Mutating a minibinder against an Hsp20/alpha crystallin family protein

The target was an Hsp20/alpha crystallin family protein from Halobacteriales, or possibly one domain of it. The site lay mostly on beta strands, where tyrosines, valines and an isoleucine sat among charged and polar residues, and extended into neighbouring loops.

Target sequence: MTEYTQSIRGDIDAVARHYEYDDSAIIVADFGFVTGSVDVVDGTAIVVIDDDQYEFDVPAGVDRAVMNNGVVSIEVER

Starting binder sequence: GSLELLWYSFQPSKEDEKKGPPYQRLKLIVLQKNGRPDVQPYNAIIDYKNRTLIVNKKDVTDDVIEVFKKVADDLGLKLVVVDN

The two are predicted to dock like this:
Amino acid sequence: MTEYTQSIRGDIDAVARHYEYDDSAIIVADFGFVTGSVDVVDGTAIVVIDDDQYEFDVPAGVDRAVMNNGVVSIEVER
Amino acid sequence: GSLELLWYSFQPSKEDEKKGPPYQRLKLIVLQKNGRPDVQPYNAIIDYKNRTLIVNKKDVTDDVIEVFKKVADDLGLKLVVVDN
Repeated sequence: MTEYTQSIRGDIDAVARHYEYDDSAIIVADFGFVTGSVDVVDGTAIVVIDDDQYEFDVPAGVDRAVMNNGVVSIEVER
Repeated sequence: GSLELLWYSFQPSKEDEKKGPPYQRLKLIVLQKNGRPDVQPYNAIIDYKNRTLIVNKKDVTDDVIEVFKKVADDLGLKLVVVDN
């Protein structure tokens, strides 16, 4: 497993954390105790929380993107 | 399965800060490495008055409870598992 972080675009201190494995990767971002949604469009993860929008780049091959308990999880299969 | 703690964080809100309560919200981020890697958040509450970390049994599995036990030990708290 390798690990690195990526800045999230928007007015926020959080980062997107990348965990890479042999055949897959998981990208995780903790937005705190919030309710929101995530979509992946054209290699960008778009997170919407109330009136605010946050974005970060994601690789091709995204299988699933969900947001639970303020945590965005993006599964990538390679 | 094999579980790995990625991190835990204290999740206060402005309401929690203003109230100054004996309780603190804690979020645990756990990686399941068996099969396809999966990351799940779990919630707990710290009761500072009683120095306990409170987890609801309905929200977790036995493996996750073991991770919470290690976190409680790190924080100097006693793990309390409730079933509400």

All structures and binding changes described here were computed, not measured. The starting minibinder had 84 residues and could not be placed reliably on the target. Each design was made from the best one so far, called the parent, and mutated positions always belong to the binder.

The short version for K to H at position 27, in the binder's second strand: likely worse binding. Histidine is shorter than lysine and mostly uncharged, but neither design had a dependable pose, so no contact could explain the decline.

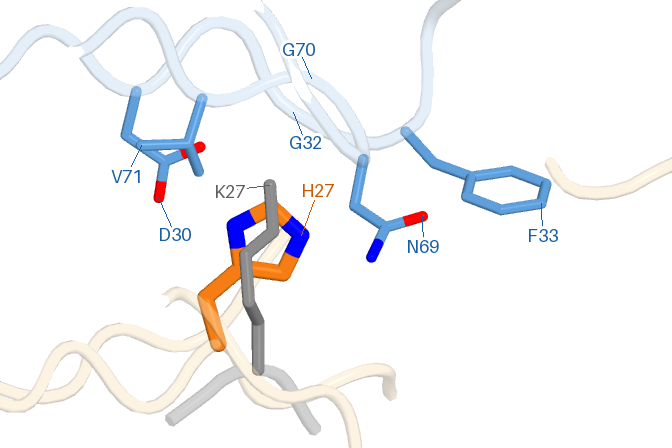
K to H at position 27, with the old side chain in gray, the new one in orange, and target residues including D30, G32 and N69 in blue. Throughout, dashed lines are the polar contacts of just the one model drawn; the text follows the consensus of the predictions, so the two can differ.

The change from R to K at position 25, in the same strand, seemed to do nothing for predicted binding. One long, positive side chain replaced another, and the binder's placement remained uncertain.

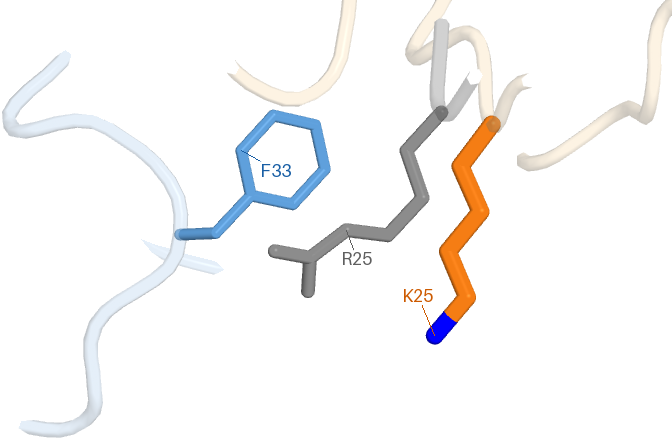
R to K at position 25, shown with target F33.

Mutating L to T at position 31, also in the second strand, had no clear effect on computed binding. The side chain became smaller and more polar, but there was still no settled interface to interpret.

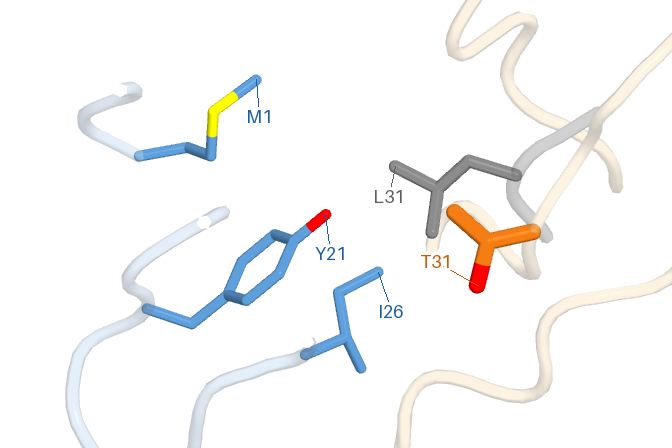
L to T at position 31, shown with target M1, Y21 and I26.

With S to H at position 9, in the first strand, the binder's hold on the target was predicted to be weaker. A ring replaced a small hydroxyl side chain, but without a reliable pose the cause was unclear. The starting design remained the parent.

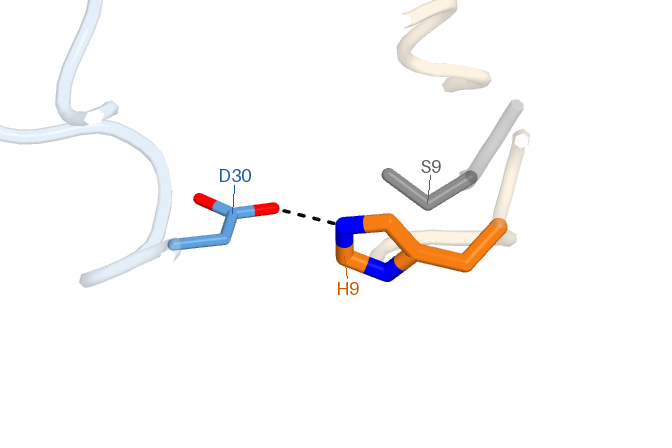
S to H at position 9, shown with target D30.

For R to G at position 25, the verdict was much better predicted binding. The binder now took a defined pose, although G25 itself made no lasting contact with the target. Since both arginine and lysine had left the placement unresolved, a long, positive side chain here may have obstructed docking, or glycine may have let the strand adjust. This design became the parent.

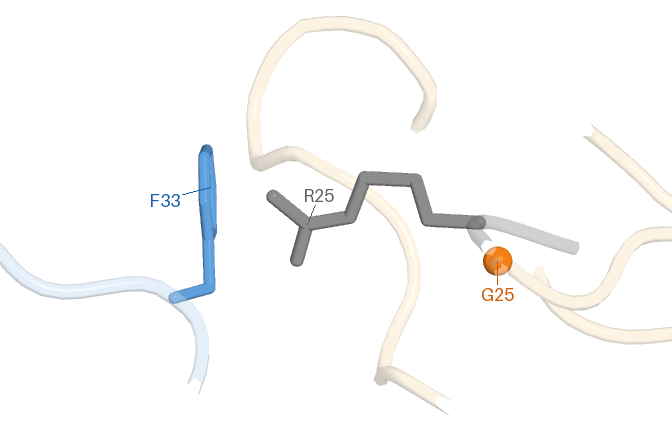
R to G at position 25, shown with target F33.

Combining S to P at position 2, P to V at position 12 and L to R at position 31 seemed to hurt predicted binding badly. None of these positions had steadily touched the target in the parent, yet the defined pose disappeared. Proline can disrupt a strand, and removing it can loosen a loop, but no single mutation could be blamed.

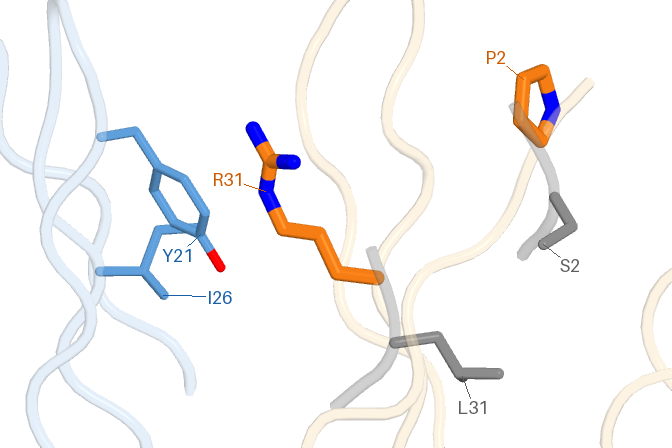
L to R at position 31 and S to P at position 2, shown with target Y21 and I26.

Together, Q to R at position 11, K to R at position 27 and P to V at position 37 greatly improved predicted binding. In the first strand, Q11 had hydrogen-bonded to target D30, and R11 formed a salt bridge with it instead. R27 kept the lysine's salt bridge to that aspartate and its hydrogen bond to the backbone of target N69. It lay against target D30 and G32, giving up a hydrogen bond to the G32 backbone and contact with target V71.

In the third strand, P37 had rested on target Y21 and I26. V37 met target I26 and E75 and made a backbone hydrogen bond to target R64, plausibly because valine suits strands and has the backbone NH that proline lacks. Elsewhere, binder W7 gained contact with target Y19 and binder L31 with target I26, while binder R36 came near the like-charged target R64. Binder I29 left target V71, and binder V30 left target Y19 and V28. The credit could not be divided, and all three mutations joined G25 in the new parent.

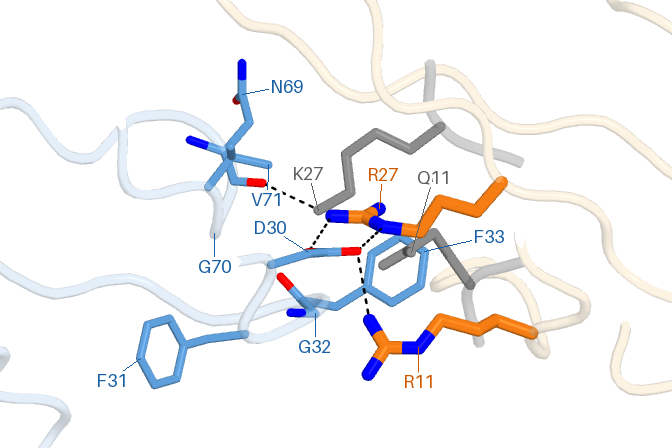
K to R at position 27 and Q to R at position 11, shown with target residues including D30, G32, N69 and V71.

With P to V at position 41, in the third strand, the binder's modelled hold was much weaker. Valine lay against target N69 and V71 just as proline had, but other contacts went: binder R27 with target G32, binder I29 with target D30, and the hydrogen bond from binder Q40 to target N69. Proline's rigid ring may have kept this region aligned.

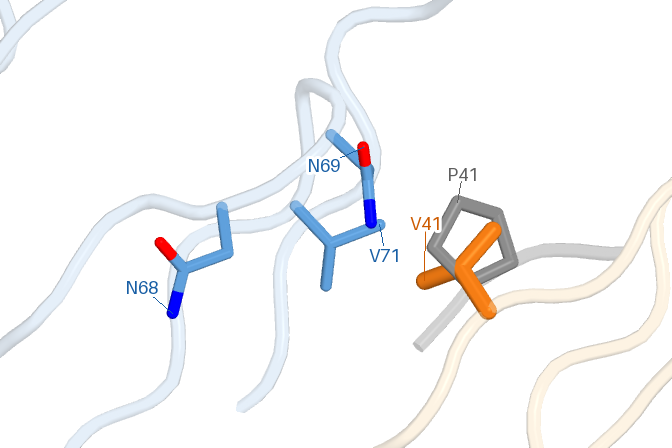
P to V at position 41, shown with target N68, N69 and V71.

The short version for W to E at position 7, R to K at position 27 and L to R at position 31: worse predicted binding. The broad ring of W7 had covered target R17, Y19, V28 and D30. E7 still touched Y19 and V28, adding a hydrogen bond to the tyrosine and a salt bridge to R17. K27 kept the salt bridge to target D30, and R31 reached target Y21 as well as I26.

Other contacts appeared along the first strand, but binder I29 lost target D30, and binder V39 lost target V28 and S73. The new interactions apparently did not repay the lost packing, though each mutation's share was unknown.

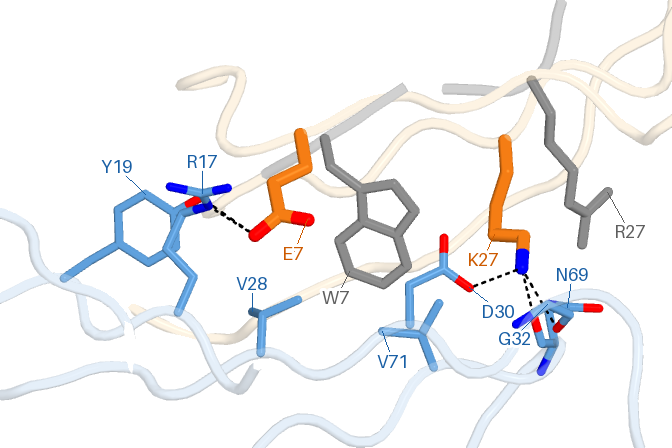
R to K at position 27 and W to E at position 7, with the parent laid onto the new pose, shown with target residues including R17, Y19 and D30.

Changing R to V at position 11, V to E at position 37 and P to L at position 41 seemed to do severe harm to predicted binding. The binder could no longer be placed reliably. Valine could not replace the salt bridge to target D30, glutamate put a negative charge where V37 had touched target E75, and leucine removed the proline beside target N69 and V71. Any of these might have contributed.

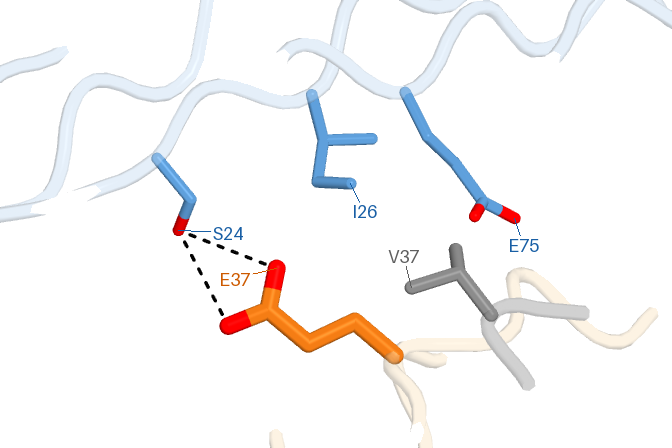
V to E at position 37, shown with target S24, I26 and E75.

Mutating L to D at position 6, K to T at position 14 and L to V at position 31 sharply weakened computed binding. In the parent, L6 had lain against target Y19 and made a backbone hydrogen bond to it, the loop residue K14 had leaned on target F33, and L31 had met target I26. Each replacement offered less hydrocarbon surface, which may be why no dependable pose remained, but their effects were not separated.

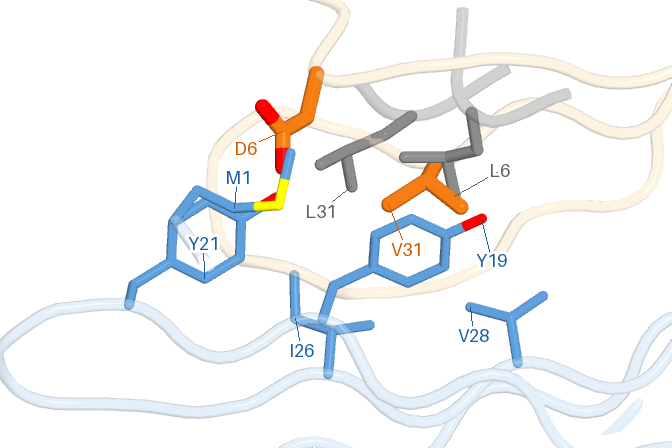
L to D at position 6 and L to V at position 31, laid onto the parent's pose, shown with target residues including Y19, Y21 and I26.

With I to V at position 29, in the second strand, the expected hold on the target was far weaker. I29 had pressed against target D30, whereas valine only grazed target V28 and D30, and binder L31 also came away from target I26. Valine is just one carbon smaller, which suggested that the fit depended on isoleucine's full reach.

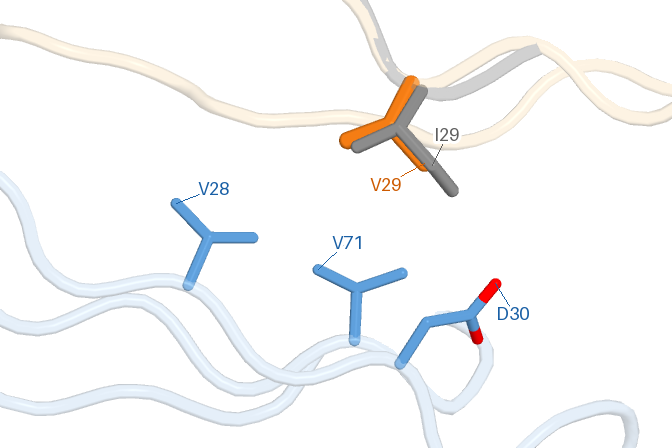
I to V at position 29, shown with target V28, D30 and V71.

For P to I at position 12, V to Y at position 39 and Q to N at position 40, the prediction was much worse binding. Position 12 only brushed target F33 before and after. V39 had nestled against target V28, V71 and S73; tyrosine kept S73 and hydrogen-bonded to target E75, but left the valines. The shorter N40 lost the hydrogen bond to target N69, and binder V37 lost contact with target E75. A poorer fit along the third strand was a plausible cause, although no mutation was tested alone.

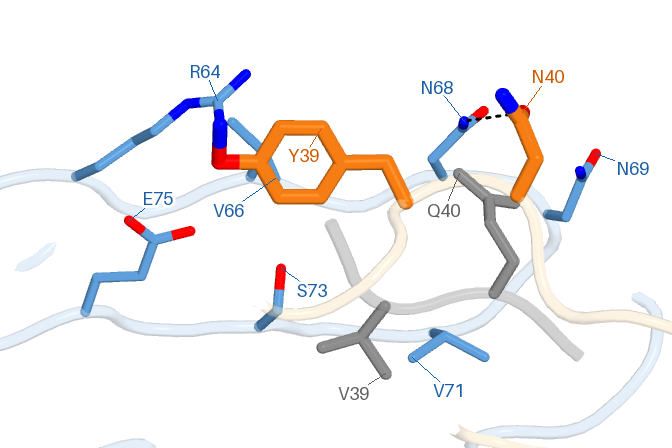
V to Y at position 39 and Q to N at position 40, shown with target residues including N69, V71, S73 and E75.

On its own, W to E at position 7 seemed to hurt predicted binding greatly. Without the tryptophan across target R17, Y19, V28 and D30, the binder had no reliable placement. Glutamate offers much less packing surface and might be repelled by target D30. The same mutation had cost less alongside K27 and R31, so its effect apparently depended on the surrounding sequence.

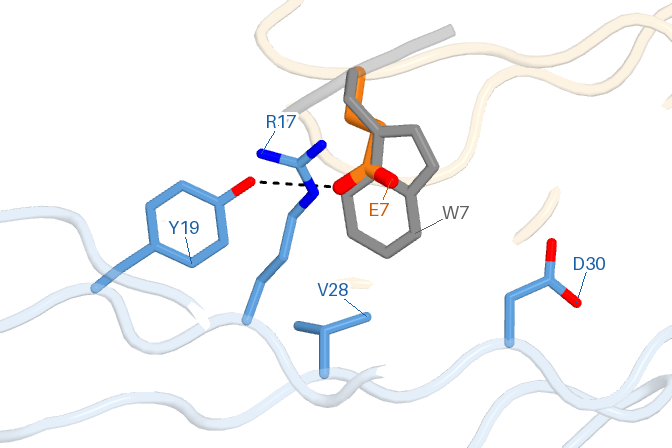
W to E at position 7, shown with target R17, Y19, V28 and D30.

Mutating K to I at position 33, in the second strand, greatly weakened modelled binding. K33 had only skimmed target Y21 and I26, while isoleucine made no consistent contact, and binder L31 lost its contact with target I26. These small differences did not explain so large a decline.

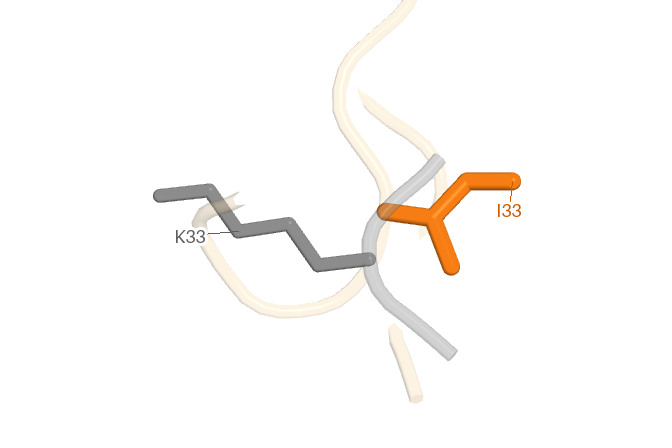
K to I at position 33, with the parent laid onto the new pose and no target residue near enough to draw.

With K to Y at position 14, R to K at position 27 and I to R at position 29, the predicted hold was much weaker. The parent had used these positions to meet target F33, D30, G32 and N69, and the new design had no trustworthy pose. Losing I29 was a reasonable suspect given the earlier valine result, but the other mutations could also have mattered.

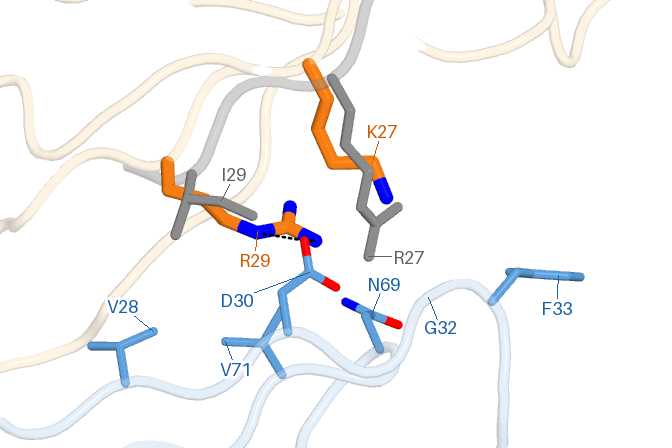
R to K at position 27 and I to R at position 29, shown with target residues including V28, D30, G32 and N69.

The short version for P to K at position 12: likely no change in binding. This loop proline had made only glancing contact with target F33, and lysine formed no stable contact, so there was probably little to lose. The parent was retained.

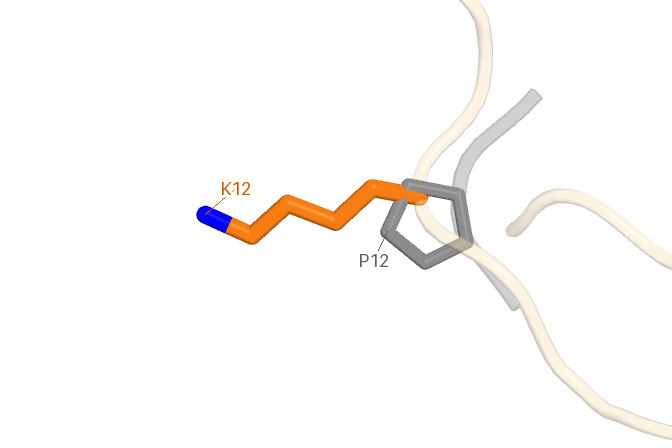
P to K at position 12, with no target residue near enough to draw.

The change from K to R at position 33 seemed to make no real difference to predicted binding. Arginine skimmed target Y21 and I26 as lysine had. Set beside the isoleucine result, this suggested a preference for a long, positive side chain, perhaps for reasons within the binder itself. The mutation was not kept.

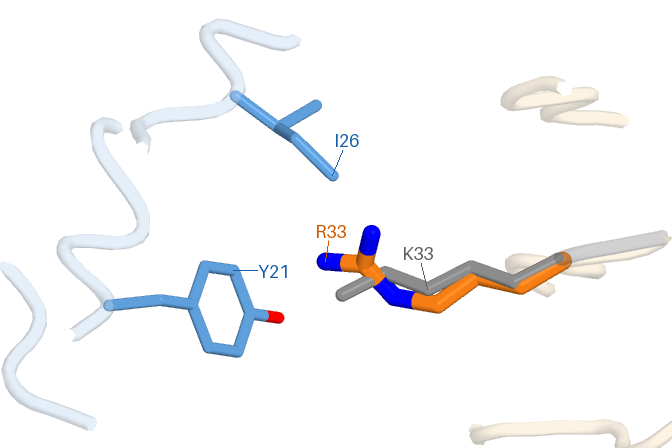
K to R at position 33, shown with target Y21 and I26.

The best design overall carried Q to R at position 11, R to G at position 25, K to R at position 27 and P to V at position 37. It had a confidently modelled interface and was predicted to bind far better than the starting design.

Final binder sequence: GSLELLWYSFRPSKEDEKKGPPYQGLRLIVLQKNGRVDVQPYNAIIDYKNRTLIVNKKDVTDDVIEVFKKVADDLGLKLVVVDN

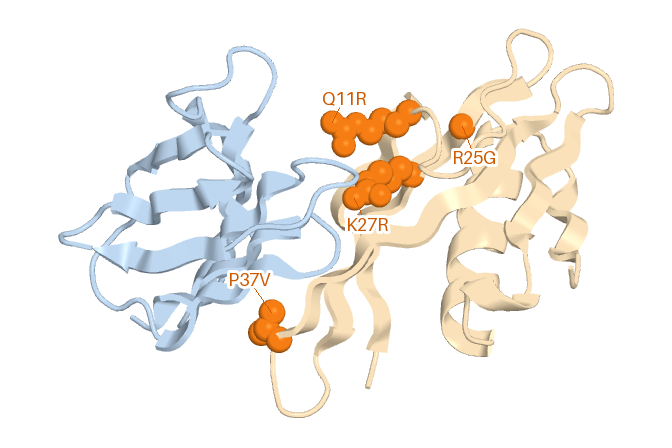
The whole final complex, with the target in pale blue, the binder in pale orange, and side chains that differ from the start as orange spheres.

The predictions favored a binder that offered positive charge to target D30 and close hydrophobic packing to the surrounding strands. Binder R11 and R27 supplied the charge, although they arrived together with V37 and their separate value was unknown. Single mutations supported a broad aromatic ring at position 7, isoleucine's reach at 29, proline at 41, and glycine in place of a long, positive residue at 25.

The favored interface also placed binder L6 on target Y19, binder L31 and V37 on target I26, and a compact V39 against target V28, V71 and S73. Around these, binder Q40 hydrogen-bonded to target N69, binder R36 formed a salt bridge with target E75, and binder K14 and N43 rested on target F33. Lysine was tolerated at position 12 and arginine at 33. The predictions argued against glutamate at 7, valine at 29 or 41, and isoleucine at 33. On the less direct evidence of combined mutations, they also disfavored acidic residues at 6 or 37 and a bulky ring at 39.